Nanobody replacements against a histidine kinase/HSP90-like ATPase domain

The starting design was a 117-residue nanobody modelled against the helical surface of a histidine kinase/HSP90-like ATPase domain-containing protein from unclassified Eubacteriales. All structures and binding effects described here were computed, and none was measured. Numbering runs sequentially along each chain shown and follows no antibody scheme.

Target sequence: MSNNTIKLSLPLNPAYVSTIRLTSSSISERMNFNVSEVEDIKTAISETATYIINSCNPQHCSSFDVTFKMEAEKLFVDILIPTACSDFLESQDNMSLIMIKGCMNEFKVDKDKLNNVTNIHLMKLKG

Starting nanobody: EVQLVESGGGLVQPGGSLRLSCAASGGTSSHLVMGWFRQAPGKEREFVAAIVLRNGFTAYADSVKGRFTISADNSKNTAYLQMNSLKPEDTAVYYCAKRMSVRQPDWGQGTLVTVSS

Backbone model:
């Protein structure tokens, strides 16, 4: 039935990292995550967005889609990019990915080359 | 400014153990991730292990999983790398690294580990 879902589509432009960061802050505070958890969520999502923007070839994509799903104790964040833009996951060396993984309870990447869609899945569990 | 000092390197026989230490000093105390990288002669620097200081999350390169253990003592601002079951392939200069959010890592000067009969 109805779930609490917020969707954004953002240009590949550094100016919009603050948009996703502030949105993630607003959502996590509304869900009553504690201060440390809010900072984890903001950090992971800002870092992920920054890496997408810095890694994507503008000829392969112009935007990326973000979905926040809010359950009672869990925030899910799914970020969709073209698979052609997903190489940053292999070339990262890799403090950034470790930071992202250390901030969240789940981090998974599902690449679909046939449909040119990669899903970056993040989840934070309220402690 | 942050300074990183590695210690504990040396010569060890195959199958032996070493424990590396990396002490951070100076700068702010806002430290998120400490890690170890290594560079063998003629090769590119490669990731070994890292720890997120706030919550203890760890990550390892596949080549060292089960043999190496990273840990931290936040009161001493120090990360440790326990290296067990060492192989000649582990021979390298080991570098400590420290990263806050979107900033480039700070690097130590390195400590040599040689695994040889």
């Amino acid at each position: 039935m109805s779930n609490n879902t917020i969707k954004l589509s953002l240009p590949l432009n550094p100016a919009y990292v603050s948009t996703i960061r502030l949105t993630s802050s607003s959502i996590s505070e509304r869900m009553n995550f504690n201060v440390s958890e809010v900072e984890d969520i903001k950090t992971a999502i800002s870092e992920t967005a920054t890496y997408i923007i810095n890694s994507c070839n503008p000829q392969h994509c112009s935007s990326f889609d973000v979905t926040f799903k809010m359950e009672a104790e869990k925030l899910f964040v799914d970020i969709l990019i073209p698979t052609a833009c997903s190489d940053f996951l292999e070339s990262q060396d890799n403090m950034s990915l470790i930071m992202i993984k250390g901030c969240m309870n789940e981090f998974k990447v599902d690449k679909d080359k046939l449909n040119n869609v990669t899903n970056i899945h993040l989840m934070k569990l309220k402690g | 400014e942050v300074q990183l000092v590695e210690s504990g390197g040396g010569l060890v026989q195959p199958g032996g153990s070493l424990r590396l230490s990396c002490a951070a000093s100076g700068g702010t105390s806002s430290h998120l991730v400490m890690g170890w990288f290594r560079q063998a002669p003629g090769k590119e620097r490669e990731f070994v292990a890292a720890i997120v200081l706030r919550n203890g999350f760890t990550a390892y390169a596949d080549s060292v999983k089960g043999r190496f253990t990273i840990s931290a003592d936040n009161s001493k601002n120090t990360a440790y790398l326990q290296m067990n079951s060492l192989k000649p392939e582990d021979t390298a200069v080991y570098y400590c690294a420290k990263r806050m959010s979107v900033r480039q890592p700070d690097w130590g000067q390195g400590t040599l580990v040689t695994v040889s009969s």

The binder covered a hydrophobic patch, with V33, F37, A97 and R99 against target M95, L32 and V33 against target M99, and F47, A50, F57 and A59 against target I98. Binder R54 and R99 formed salt bridges with target D40 and E47, respectively. Each step made one or two replacements in the reference, the best design up to that point.

The first step, S101P in CDR3, sent computed binding up and became the reference. Serine had only grazed the target, whereas proline packed against target T43 and M99. Binder H31 also gained contacts with target T43 and C103, although binder R99 lost a hydrogen bond to target S96. The ring probably supplied nonpolar surface while stiffening the loop.

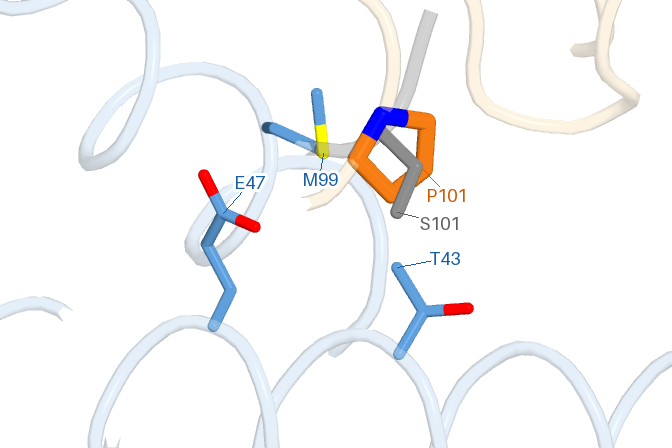
S101P is shown by target T43, E47 and M99, with the old side chain gray, the new one orange and target residues blue. Here and below, any dashes link polar atoms that lie close in one sampled model; the text goes by what most predictions agree on, which may be fewer bonds.

With V33P and R54G, computed binding went down sharply. Proline kept valine's contacts with target M95 and M99, but glycine gave up the salt bridge to target D40 and a hydrogen bond to target S36. Binder H31 lost its new contacts too. Leaving D40 without a positive partner was a plausible cost, though proline may also have distorted CDR1.

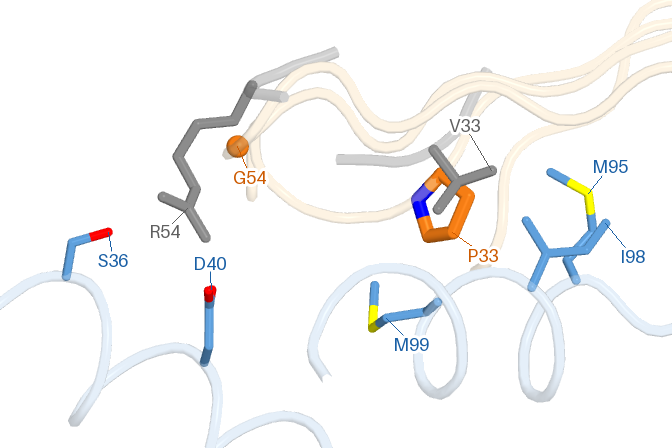
V33P and R54G are shown with target S36, D40, M95 and M99.

V52L and N55K, both in CDR2, raised computed binding and were carried forward. Leucine packed on target G102, where valine had touched target I98. Lysine traded asparagine's hydrogen bond to the G102 backbone for a salt bridge with target D40, which binder R54 relinquished. Glycine leaves a helix surface open to a larger neighbor, which may have suited leucine, but neither replacement was tested alone.

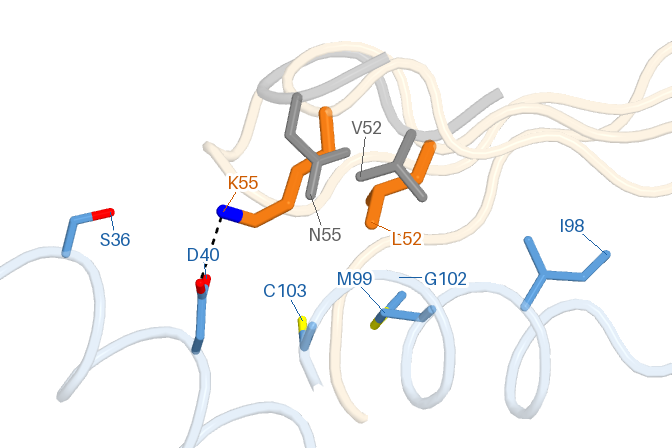
V52L and N55K are shown with target D40, I98 and G102.

F57Y left computed binding about level and was not kept. Both rings lay against target I98, K101 and G102, and the added hydroxyl found no evident partner.

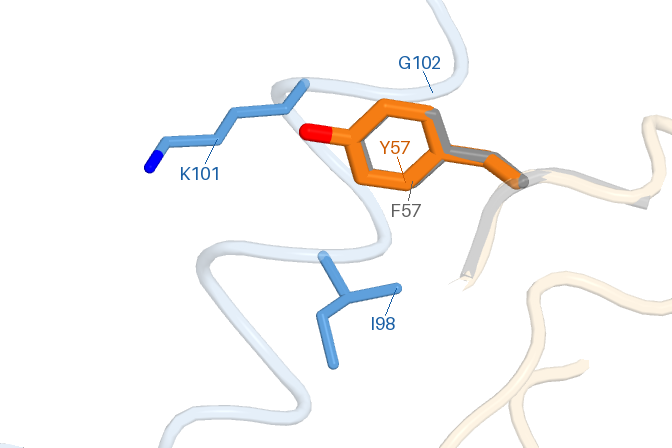
F57Y is shown with target I98, K101 and G102.

Computed binding went down with A97T and P101K. Threonine still touched target M95 and lysine still touched target T43 and M99, while binder R99 exchanged packing on M99 for a hydrogen bond to target S96. Losing proline's rigidity or putting a hydroxyl beside methionine could have been responsible.

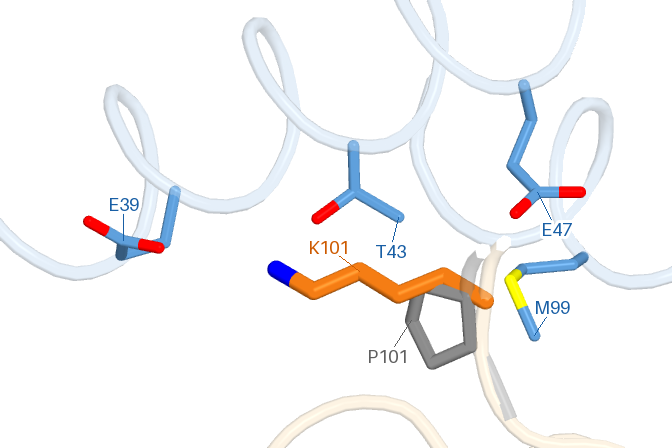
P101K is shown with target T43, E47 and M99.

A59V with V102Y made little difference to computed binding, and the reference stayed. Valine met target I98 as alanine had. Tyrosine added packing on target S46 and preserved the backbone hydrogen bond to target E47, which needs no particular side chain.

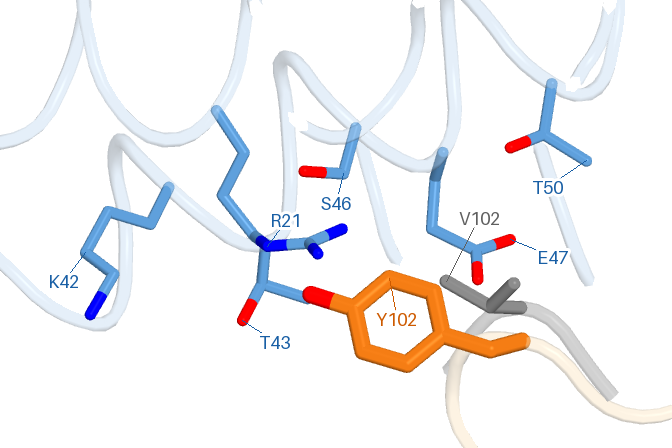
V102Y is shown with target S46, E47 and T50.

For S30I and R99K, computed binding went up, making this the new reference. Serine had made no lasting contact, but isoleucine in CDR1 packed on target E39, presumably along the nonpolar stem of the glutamate. Lysine retained the salt bridge with target E47 and packing on target M95, while shedding arginine's contacts with target S96 and M99. Binder K55 also settled against target G102. The gain could not be divided between the replacements.

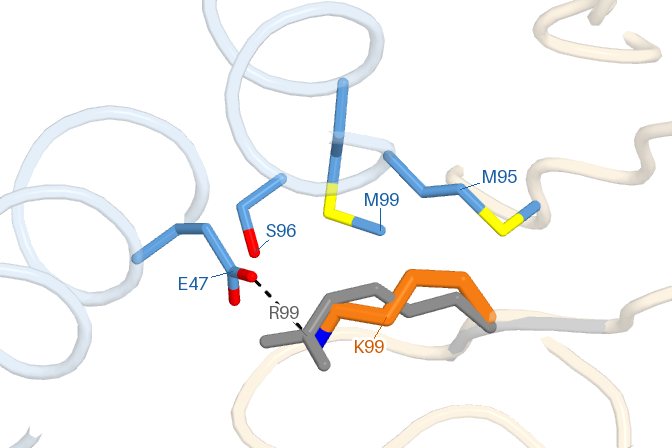
R99K is shown with target E47, M95, S96 and M99.

Pairing G35Y with F57Y lowered computed binding. Glycine had scarcely reached target M95, whereas Y35 hydrogen-bonded to its backbone and packed on both M95 and target I98. However, binder V33 lost M95 and binder F47 lost I98. Since F57Y had been neutral earlier and again kept its contacts, crowding by Y35 was the likelier cause.

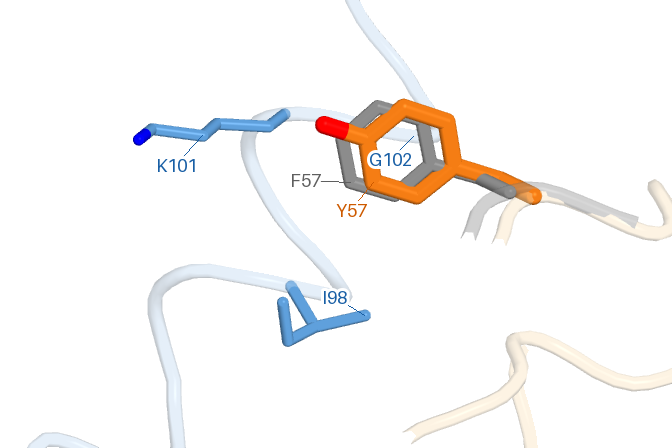
F57Y is shown beside target I98, K101 and G102.

After V102L and R103G, computed binding was essentially unchanged, and neither was adopted. Leucine, like tyrosine before it, reached target S46 and kept the backbone bond to target E47. Binder position 103 had no steady contact in either form.

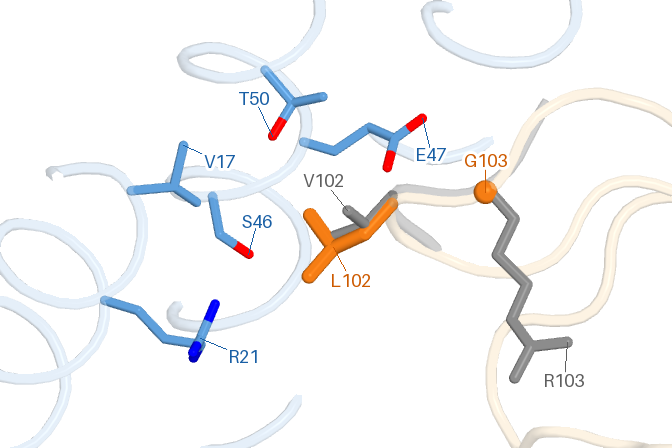
V102L and R103G are shown with target S46, E47 and T50.

The step combining V33T and A59P brought computed binding down. Threonine held on to target M95 but lost target M99, while proline touched target I98 as alanine had. A hydroxyl may have fitted poorly between the methionines, or proline may have strained the binder's strand.

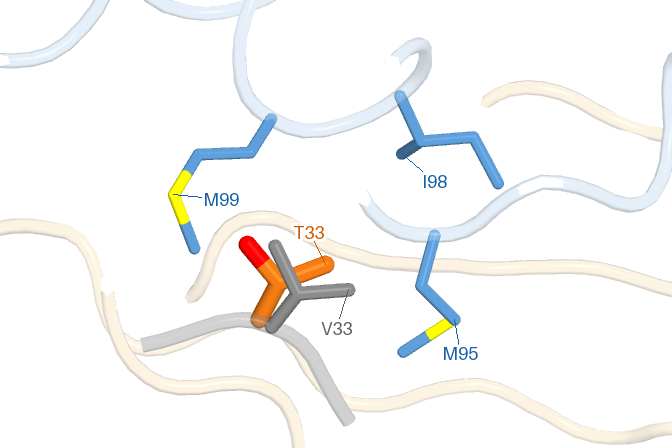
V33T is shown with target M95, I98 and M99.

Computed binding fell with K55M and K99T, which removed the lysine salt bridges to target D40 and E47. Methionine only brushed target D40 and G102, and threonine kept just the packing on target M95. Binder R54 returned to D40, and K55's close approach to the like-charged target K124 was gone, but these apparently did not make up for the losses.

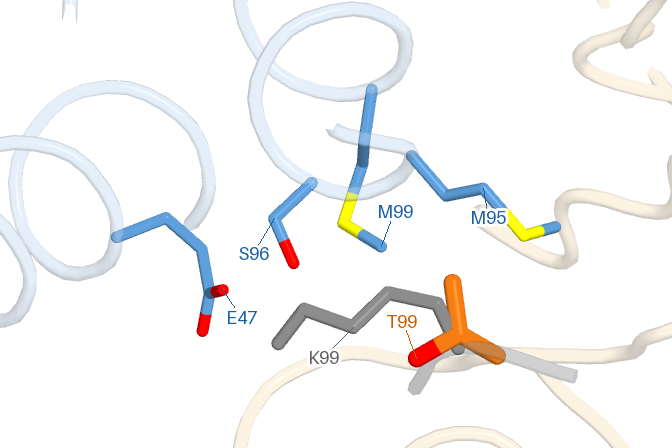
K99T is shown with target E47, M95 and M99.

V33E and G35V took computed binding down. Glutamate touched target M95 and I98 but gave up target M99, and V35 packed on M95 where glycine had barely reached. Burying a charge in this hydrophobic patch was probably costly, and the extra bulk at position 35 may have contributed.

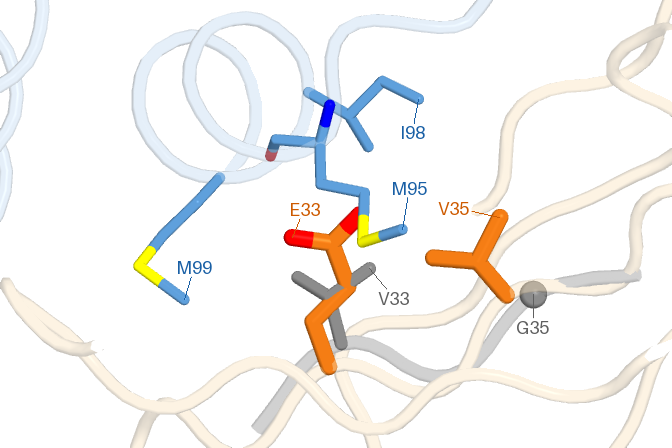
V33E and G35V are shown with target M95, I98 and M99.

M100E had no appreciable effect on computed binding and was dropped. Both side chains only skimmed target M99, suggesting that this binder position lay far enough from the patch to tolerate a charge.

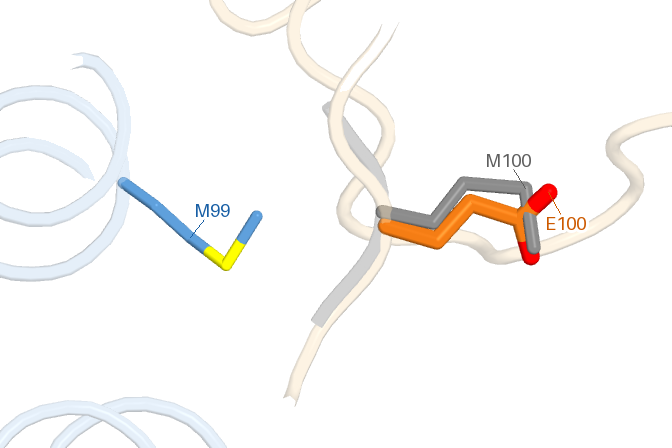
M100E is shown with target M99.

With G35D and A59Y, computed binding went down steeply. Aspartate pressed on target M95, which glycine had hardly touched, and tyrosine took over alanine's contact with target I98. No loss of contacts explained the drop, but a buried carboxylate or an oversized ring could have.

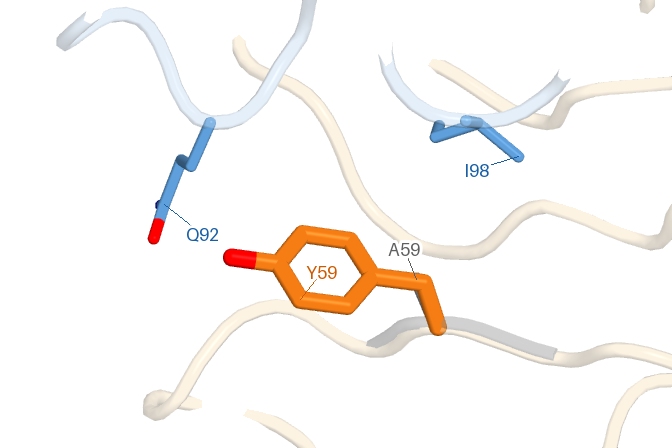
A59Y is shown with target Q92 and I98.

A59M and K99W produced a large fall in computed binding. Methionine kept the contact with target I98. Tryptophan packed on target M95 but could not replace lysine's salt bridge with target E47, and binder A97 lost M95. As with K99T, the missing charge was a likely factor, here perhaps compounded by bulk.

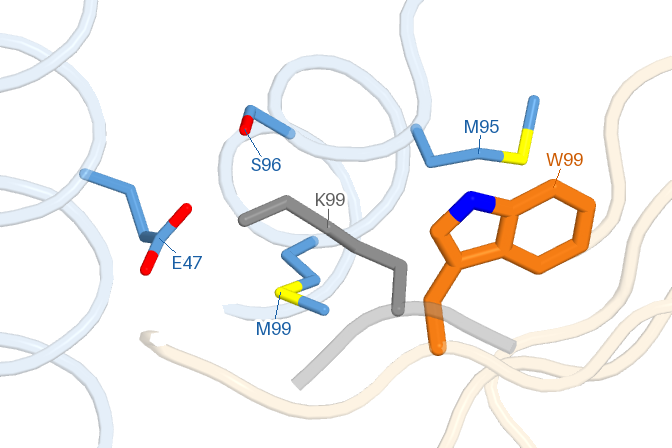
K99W is shown with target E47, M95 and M99.

Computed binding declined after L52Y and P105L. Tyrosine stayed on target G102, and L105 packed on target M95, which proline had only grazed. Binder R54 regained target D40, but binder I30 lost target E39 and binder H31 lost a hydrogen bond to D40. The larger side chains may have shifted CDR1 out of place.

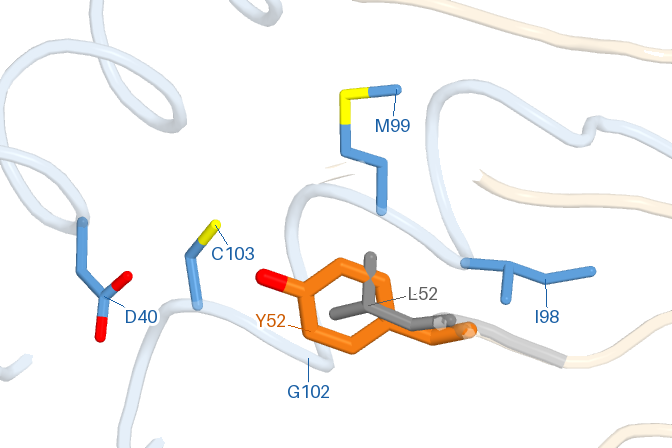
L52Y is shown with target D40, M99 and G102.

Under L52Q and F57E, computed binding went down. Glutamine left target G102 and barely met target I98 and M99. Glutamate kept phenylalanine's neighbors but formed no salt bridge with target K101, and binder I30 and A50 lost their packing. Polar side chains seemed to cover this surface less well.

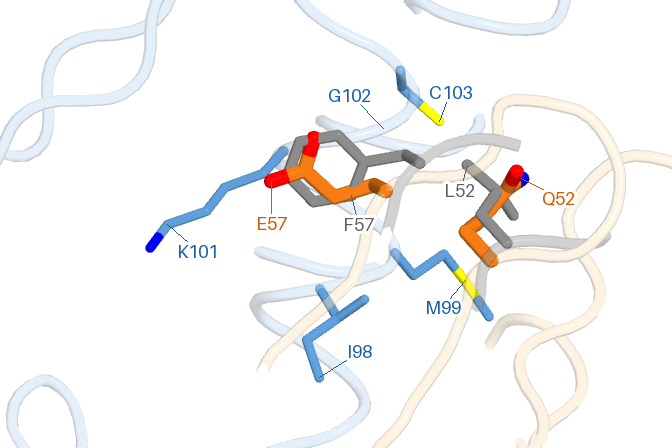
F57E and L52Q are shown with target I98, K101 and G102.

The best design overall carried S30I, V52L, N55K, R99K and S101P. Its computed binding was far above that of the starting design, and its interface was predicted with confidence.

Final nanobody: EVQLVESGGGLVQPGGSLRLSCAASGGTSIHLVMGWFRQAPGKEREFVAAILLRKGFTAYADSVKGRFTISADNSKNTAYLQMNSLKPEDTAVYYCAKKMPVRQPDWGQGTLVTVSS

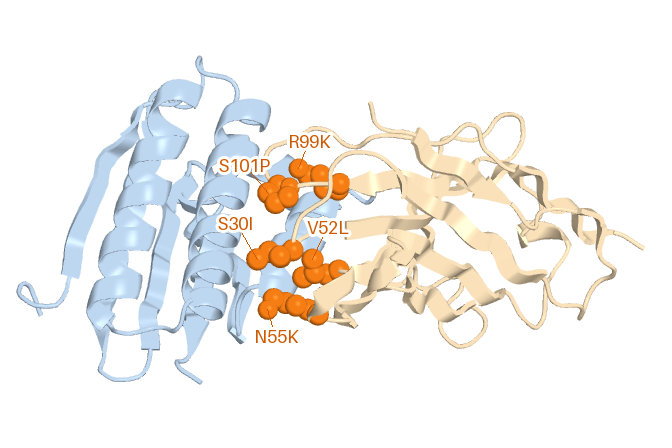
The final complex is shown with the target pale blue, the binder pale orange and side chains that differ from the start as orange spheres.

The predictions favored a close-fitting nonpolar cover over target M95, I98, M99 and G102, supplied by binder V33, F37, F47, A50, L52, A59, A97 and an aromatic ring at 57. They favored positive partners for target D40 and E47, here binder K55 and K99. Around target E39 and T43, the preferred arrangement was binder I30, a hydrogen-bonding H31 and P101, the only replacement to raise computed binding by itself. Binder positions 100, 102 and 103 appeared tolerant, with 102 contributing through its backbone.

Although this evidence came from paired replacements, the predictions argued against enlarging binder G35, putting proline or a polar residue at 33, making both 52 and 57 polar, placing a large side chain at 59, or removing the positive charge at 99. Added contacts around target M95 did not reliably improve predicted binding, so the fit of the existing cover seemed to matter more than extra bulk.